# Designing a minibinder against the HSDR_N domain

The target is the N terminus of a type I restriction enzyme R protein (HSDR_N) from Bacteroidota.

Target sequence: MQDEFIIEKIENSLKSLIEKDYWLIEKDLSEQSICHKLALYIQNEFNGYDLDIDCEYNGDITRDNERKSISILKSELKALKLLKEKEENDLEKEYTNRAVFPDIIIHKRGSLKYNLCIIEVKKSSSNIPFVYDDLKLKSYTSEDYDNNLDYQIGVFVKIIVGTKPSYTLKYYKHGQEMNIPN

Starting binder sequence: MSRRERRRRREIRRLAAEAEAKGDLLERRRREARRSGETPEQKRRRWAEDDEIRAEIFELFVRIGPLL

Backbone model:
């Protein structure tokens, strides 16, 4: 099974980030800088595979790559106070579609058939709650509603910045958070 | 172009075509599951079978990489 190989490679990449770019994490540099380095380490781990590792420009939502979207239940967004008035007033559907710009993806360019891994990164210094990232990663790996990205594994990476750099990980598959053996 | 290079390119095309066929199979299986409806048990079984097909695609990319 390939899930544990993907997981191992992601964890190796994060170990490399902490070991080789300790200063970036200790000094709490930008998420964009951290994602750039992490993506390079991921590329190294996937050397010898015919796959593409791309960054979707953290924070640059004005690009023409908005063609990625996900479907999220309106009830879930409303419970988190994230449902927009326009979406609430649309009574035809129980779900709404949201544009997304994932931080790092592992895929094959030009195809939707080979979406392997999708990664969202947050720093521990961020004031933005994880709850929306949780919904996104469930939708990225889900077949429900209009969802068609169907990534094999979703990853939430929390980078622990400051004097003791580290990270935590959550994995997602088939629209649910995974339980990962030690 | 040498004989060796022609063989290499043919092998790349063969492996890529196999991966494409497996991707098409996954799409058909997903469509059929949506149309017919699935119990939770049927969905879990299909997911396991589809995960194996995805693993086969991944192995094809492993085999293609060195030939590029």
């Amino acid at each position: 099974m390939q899930d544990e190989f993907i997981i191992e490679k992601i964890e190796n990449s994060l170990k490399s980030l902490i070991e080789k770019d300790y200063w970036l994490i200790e000094k709490d540099l930008s998420e964009q800088s951290i994602c750039h380095k992490l993506a390079l380490y991921i590329q190294n781990e996937f050397n010898g595979y015919d796959l593409d590792i791309d960054c979707e420009y953290n924070g640059d939502i004005t690009r023409d790559n908005e063609r990625k979207s996900i479907s999220i239940l309106k009830s879930e967004l409303k419970a988190l106070k994230l449902l927009k008035e326009k979406e609430e007033n649309d009574l035809e559907k129980e779900y709404t579609n949201r544009a997304v710009f994932p931080d790092i993806i592992i895929h094959k360019r030009g195809s939707l058939k080979y979406n392997l891994c999708i990664i969202e990164v947050k720093k521990s210094s961020s004031n933005i709650p994880f709850v929306y990232d949780d919904l996104k990663l469930k939708s990225y790996t889900s077949e429900d509603y209009d969802n068609n990205l169907d990534y094999q594994i979703g990853v939430f990476v929390k980078i622990i910045v400051g004097t003791k750099p580290s990270y935590t990980l959550k994995y997602y598959k088939h629209g649910q958070e995974m339980n990962i053996p030690n | 172009m040498s004989r060796r290079e022609r063989r290499r390119r043919r092998e790349i095309r063969r492996l890529a075509a196999e991966a494409e066929a497996k991707g098409d199979l996954l799409e058909r299986r997903r469509r059929e599951a949506r149309r017919s409806g699935e119990t939770p048990e049927q969905k879990r079984r299909r997911w396991a079978e589809d995960d194996e097909i995805r693993a086969e695609i991944f192995e094809l990319f492993v085999r293609i990489g060195p030939l590029l």

All structures here, and all judgments of whether a mutation helps or harms binding, are computed rather than measured.

## R46N

Binder R46, in helix 2, forms a salt bridge with target E143. With R46N in place, predicted binding falls sharply. Asparagine makes no lasting contact, probably because it is too short and lacks the complementary charge. A new salt bridge from binder K43 to target D144 does not compensate, and the starting design remains the current lead.

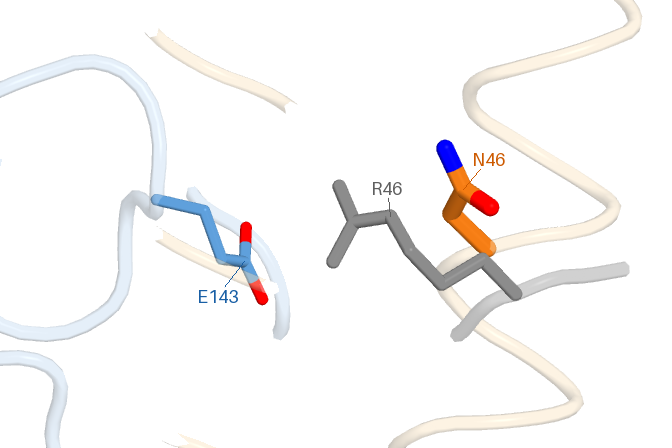
R46N beside target E143, with the old side chain gray, the new one orange and target residues blue. The close-ups each come from a single predicted structure, whose polar contacts are dashed; some don't hold up in repeat predictions, and the text doesn't count them.

## R54H + F61D

In helix 2, binder R54 forms a salt bridge and hydrogen bond with target D150 and lies against Q152. Binder F61 rests on target D50, L51 and Y114, with a backbone-to-backbone hydrogen bond to D50. The mutant is predicted to associate far less readily than the current lead, and it cannot be placed reliably on the target. Swapping a ring for an acid beside target D50 plausibly hurts, but the two mutations cannot be separated.

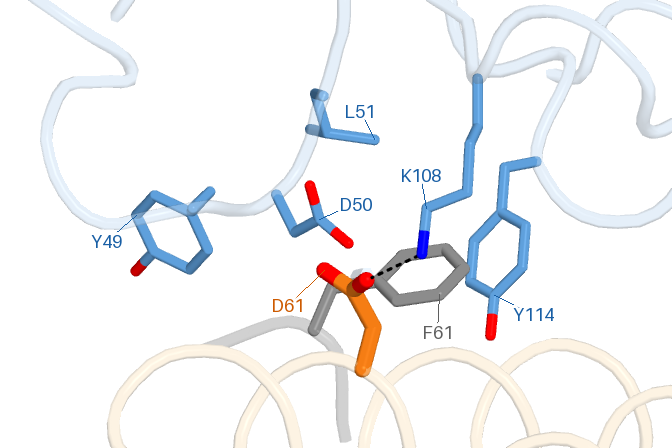
F61D with target Y49, D50, L51, K108 and Y114.

## V62T

Binder V62, in helix 2, leans on target Y49. For V62T, the computed verdict is neutral, and valine stays. Threonine has a similar branched shape and keeps the contact, suggesting that this site tolerates some polarity.

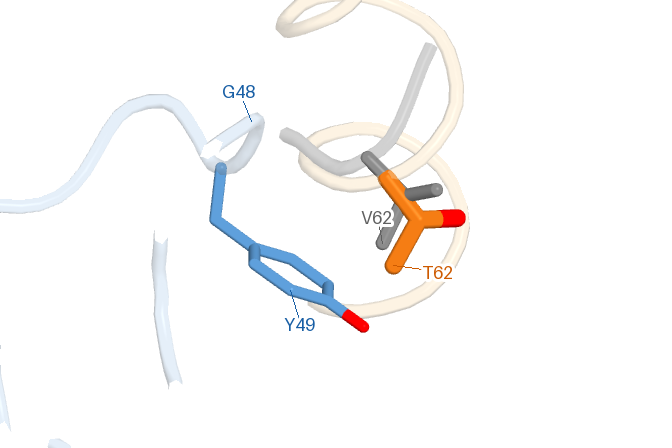
V62T with target G48 and Y49.

## D51Y

Binder D51, in helix 2, forms a salt bridge with target K173. Predicted engagement of the target drops steeply with tyrosine here. The ring lies against target Q2 and D3 and hydrogen-bonds to both, but these contacts apparently cannot replace the charge pair.

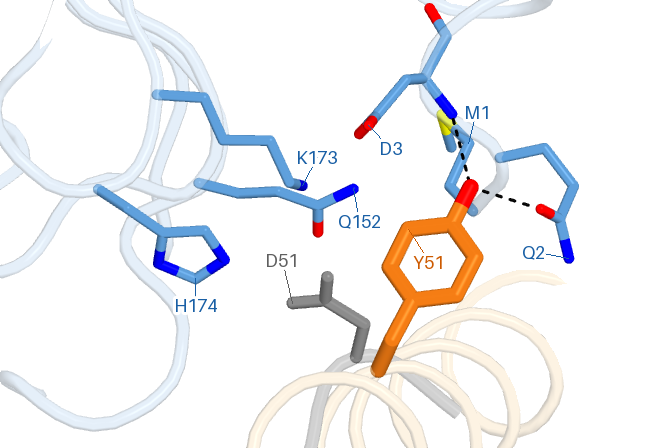
D51Y with target M1, Q2, D3, Q152, K173 and H174.

## D51S

Serine now replaces the same binder aspartate, the partner of target K173. The modelled interaction is far weaker than in the current lead, and no dependable binding position emerges. Since small and large neutral residues both fare badly, the negative charge is probably what matters.

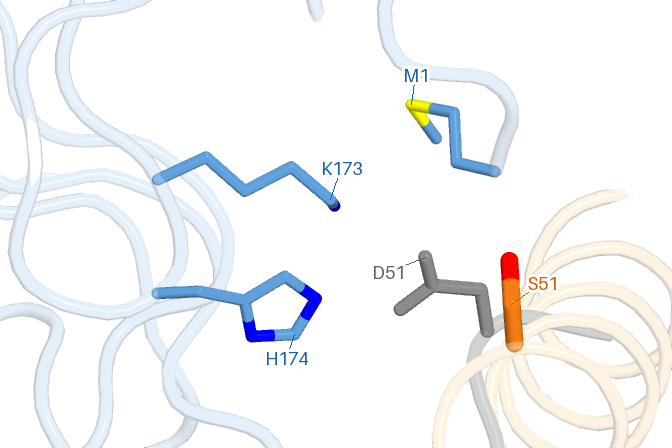
D51S with target M1, K173 and H174.

## D24T + A55E

Binder D24, in helix 1, forms a salt bridge with target K113, while binder A55, in helix 2, only grazes target Q2. With both mutations in place, predicted binding falls. E55 settles against Q2, but T24 hardly reaches K113, and binder R54 loses its hydrogen bond to the target D150 backbone. The missing salt bridge is a plausible cause, though neither mutation is tested alone.

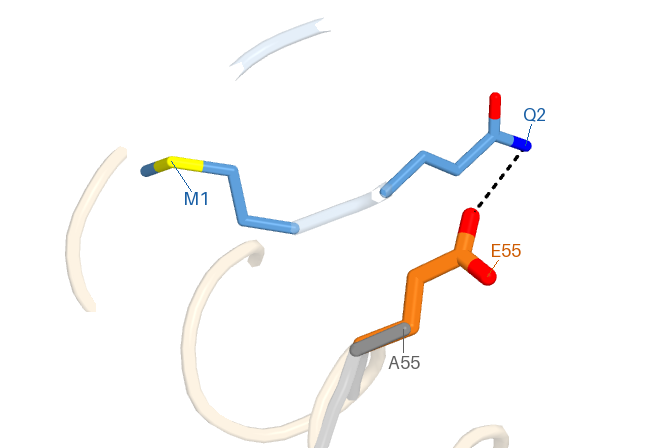
A55E with target M1 and Q2.

## R54H + F58W

Binder R54 engages target D150 and Q152, and binder F58, in helix 2, sits against the hydrophobic target residues F46, L51 and L116. This mutant is expected to associate much less readily than the current lead. H54 gives up D150 and only brushes Q152. W58 keeps L51 and L116 but loses F46, and binder F61 stops resting on target D50. Losing the arginine, crowding by tryptophan, or both could be responsible.

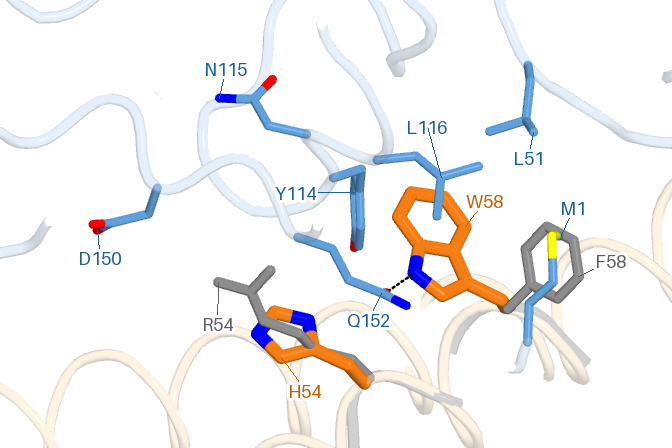
R54H + F58W with target M1, L51, Y114, N115, L116, D150 and Q152.

## R34L

Binder R34, in helix 1, hydrogen-bonds to the backbone of target E143 and Y145. Here the computed verdict is unfavorable. Leucine finds no stable contact, and the bond from binder R54 to the target D150 backbone also disappears. This target loop probably calls for a long hydrogen-bond donor, and leucine's side chain cannot donate.

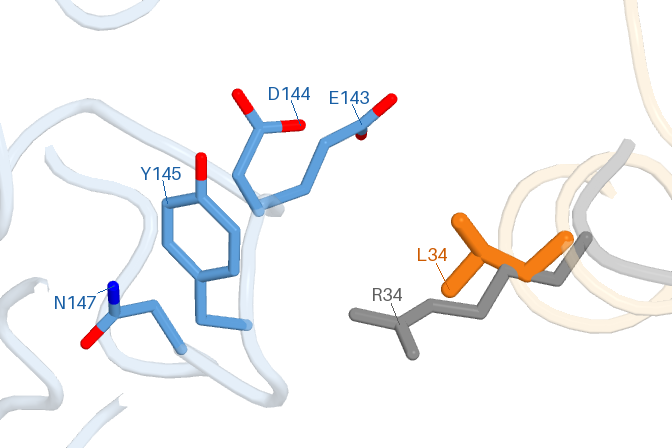
R34L with target E143, D144, Y145 and N147.

## D24S + A55K

Again, binder D24 starts out paired with target K113, and binder A55 just reaches target Q2. Predicted engagement wanes. S24 scarcely meets K113, while K55 lies against target M1. Binder R54 loses its backbone partner at target D150, and binder F58 trades target L51 for F5. Opposite charges at position 55 accompany similar declines, which points toward the shared loss of D24, although alanine's small size may also matter.

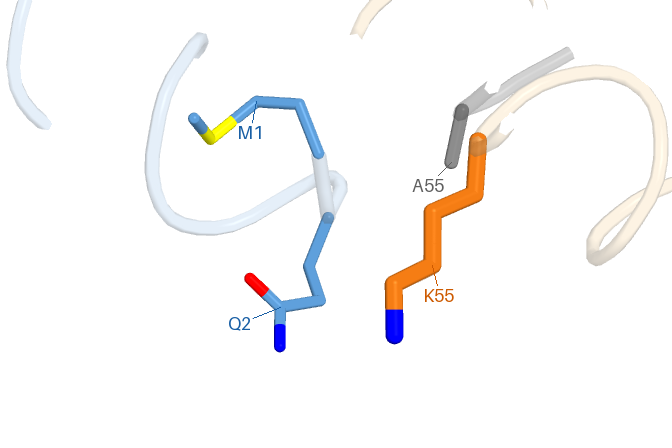
A55K with target M1 and Q2.

## R46Y

Tyrosine replaces binder R46, the salt-bridge partner of target E143. The modelled interaction is weaker than in the current lead. The ring does lie against E143, which may explain why it costs less than asparagine, but it offers no positive charge. Binder R34 also loses its hydrogen bond to the E143 backbone.

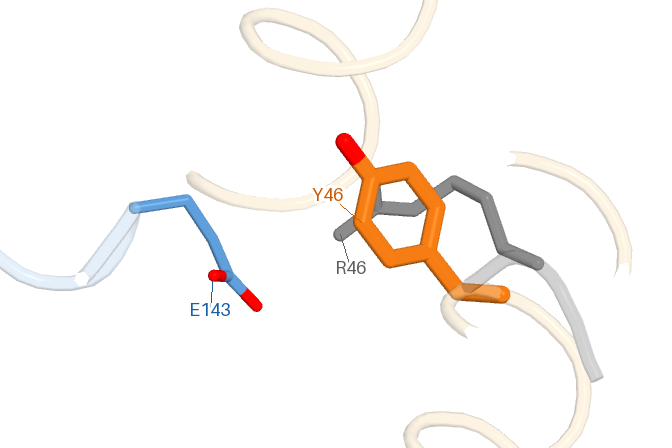
R46Y with target E143.

## R30F + R46V

Binder R30, in helix 1, rests on target E143 and hydrogen-bonds to the N147 backbone, while binder R46 pairs with E143. With these mutations in place, predicted binding falls greatly, leaving no trustworthy model of the complex. Hydrophobic side chains probably suit this acidic loop poorly. However, replacing R46 alone is already costly, so the contribution of R30F is unknown.

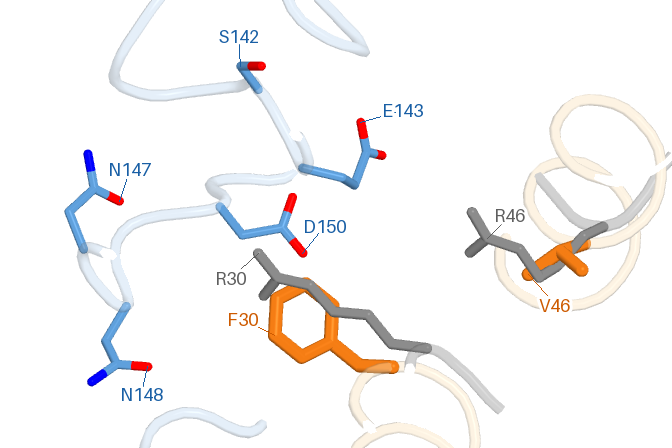
R30F + R46V with target S142, E143, N147, N148 and D150.

## G23M

Binder G23, in helix 1, makes only glancing contact with target K113. The G23M mutant is predicted to associate more readily and becomes the current lead. Methionine lies across target K113 and Y114, probably filling space that glycine leaves empty, and it also favors a helix more than glycine does. Nearby, binder E20 shifts to target L112, giving up its salt bridge with K113 and its backbone hydrogen bond to Y114.

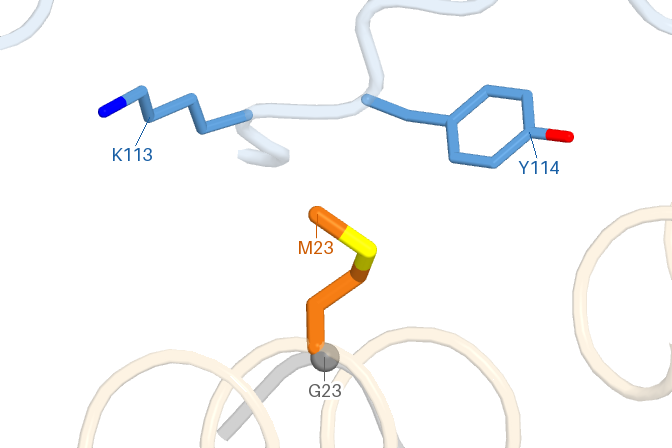
G23M with target K113 and Y114.

## G65Q

Binder G65, in helix 2, lightly touches target G48, Y49 and D50. For G65Q, the computed verdict is strongly unfavorable. Glutamine contacts G48 and Y49, but binder F61 loses its backbone hydrogen bond to target D50, and binder A55 and F58 lose contact with target Q2 and L51, respectively. Unlike position 23, this site seems to have no spare room, so the side chain probably pushes the helix away.

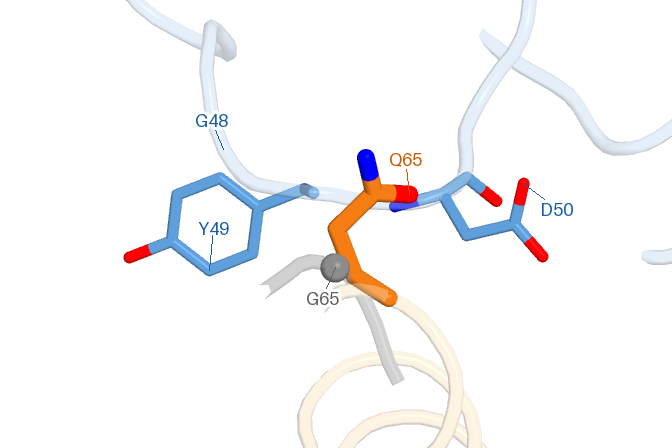
G65Q with target G48, Y49 and D50.

## R54L + L68M

In the current lead, binder R54 lies against target Q152, and binder L68, at the chain's end, against target D50. Predicted engagement declines severely, and the binder cannot be positioned with confidence. Every mutant lacking R54 fares badly, suggesting that its long, charged side chain matters, but each also carries a second mutation.

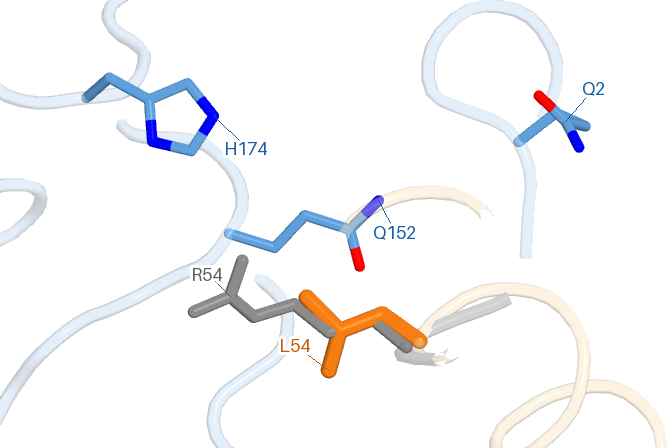
R54L with target Q2, Q152 and H174.

## F58L + V62A

Binder F58 now contacts target Q2, F5, L51 and L116, and binder V62 contacts target Y49. In this mutant, the modelled interaction is stronger, making it the current lead. L58 touches Q2, F5 and Y49, A62 keeps Y49, and binder R54 gains a backbone hydrogen bond to target Y114. Binder D51 loses a hydrogen bond to target H174 and approaches the like-charged D3. Smaller side chains may let helix 2 seat more comfortably, but neither mutation can be credited individually.

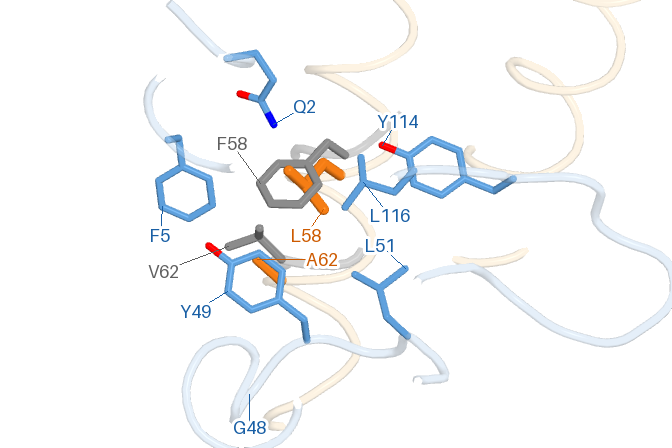
F58L + V62A with target Q2, F5, G48, Y49, L51, Y114 and L116.

## F61Y

Binder F61 rests on target D50, L51, K108 and Y114 and shares a backbone hydrogen bond with D50. With F61Y in place, predicted binding rises, and this mutant becomes the current lead. Tyrosine preserves all these contacts, and binder E27 gains a salt bridge with target K113. The hydroxyl may suit the partly polar surroundings, but it shows no new hydrogen bond to the target, so the local contacts do not explain the gain.

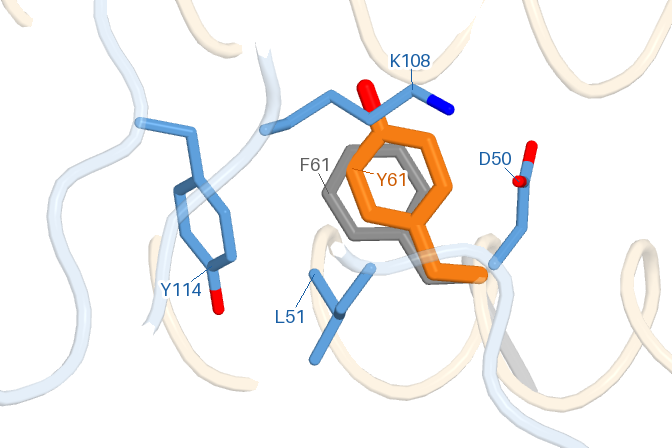
F61Y with target D50, L51, K108 and Y114.

## M23L

Binder M23 lies against target L112, K113 and Y114. The leucine mutant is expected to associate about as readily as the current lead, so methionine stays. L23 keeps L112 and Y114 but loses K113. Binder E27 loses both its salt bridge with K113 and its unfavorable proximity to target D150, changes that may offset each other. Either hydrophobic side chain appears to fill this site adequately.

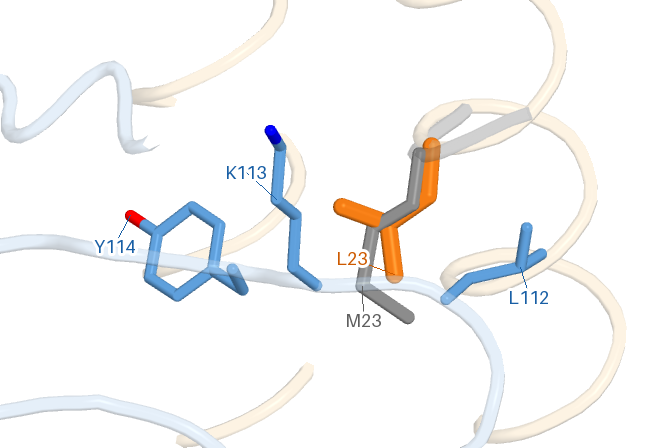
M23L with target L112, K113 and Y114.

## The best design

The best design carries G23M + F58L + V62A + F61Y. Its interface is modelled with confidence, and it is predicted to bind far better than the starting design.

Final binder sequence: MSRRERRRRREIRRLAAEAEAKMDLLERRRREARRSGETPEQKRRRWAEDDEIRAEILELYARIGPLL

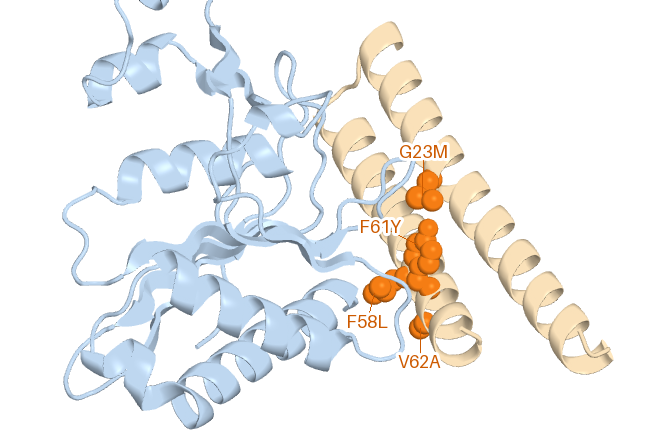
The whole final complex, with the target pale blue, the binder pale orange and side chains that differ from the start as orange spheres.

## What this target wants from a binder

The predictions favor keeping the binder's charged anchors: R46 for target E143, D51 for target K173, and R34 as a donor to the E143 backbone. Neutral replacements lower predicted binding even when they make new contacts. Binder D24, R30 and R54 also seem worth keeping, although they are changed only in double mutants.

For packing, the predictions favor methionine or leucine at binder position 23, against target L112 and Y114, and an aromatic ring at 61, preferably tyrosine, with its backbone bonded to target D50. Binder L58 and A62 are favored as a pair, facing target Q2, F5 and Y49.

The predictions argue against removing charge opposite the target's E143 and K173, and against adding bulk at binder position 65, where glycine appears to let helix 2 lie close. Tryptophan at binder position 58 and aspartate at 61 are also suspect, though both appear only alongside R54H.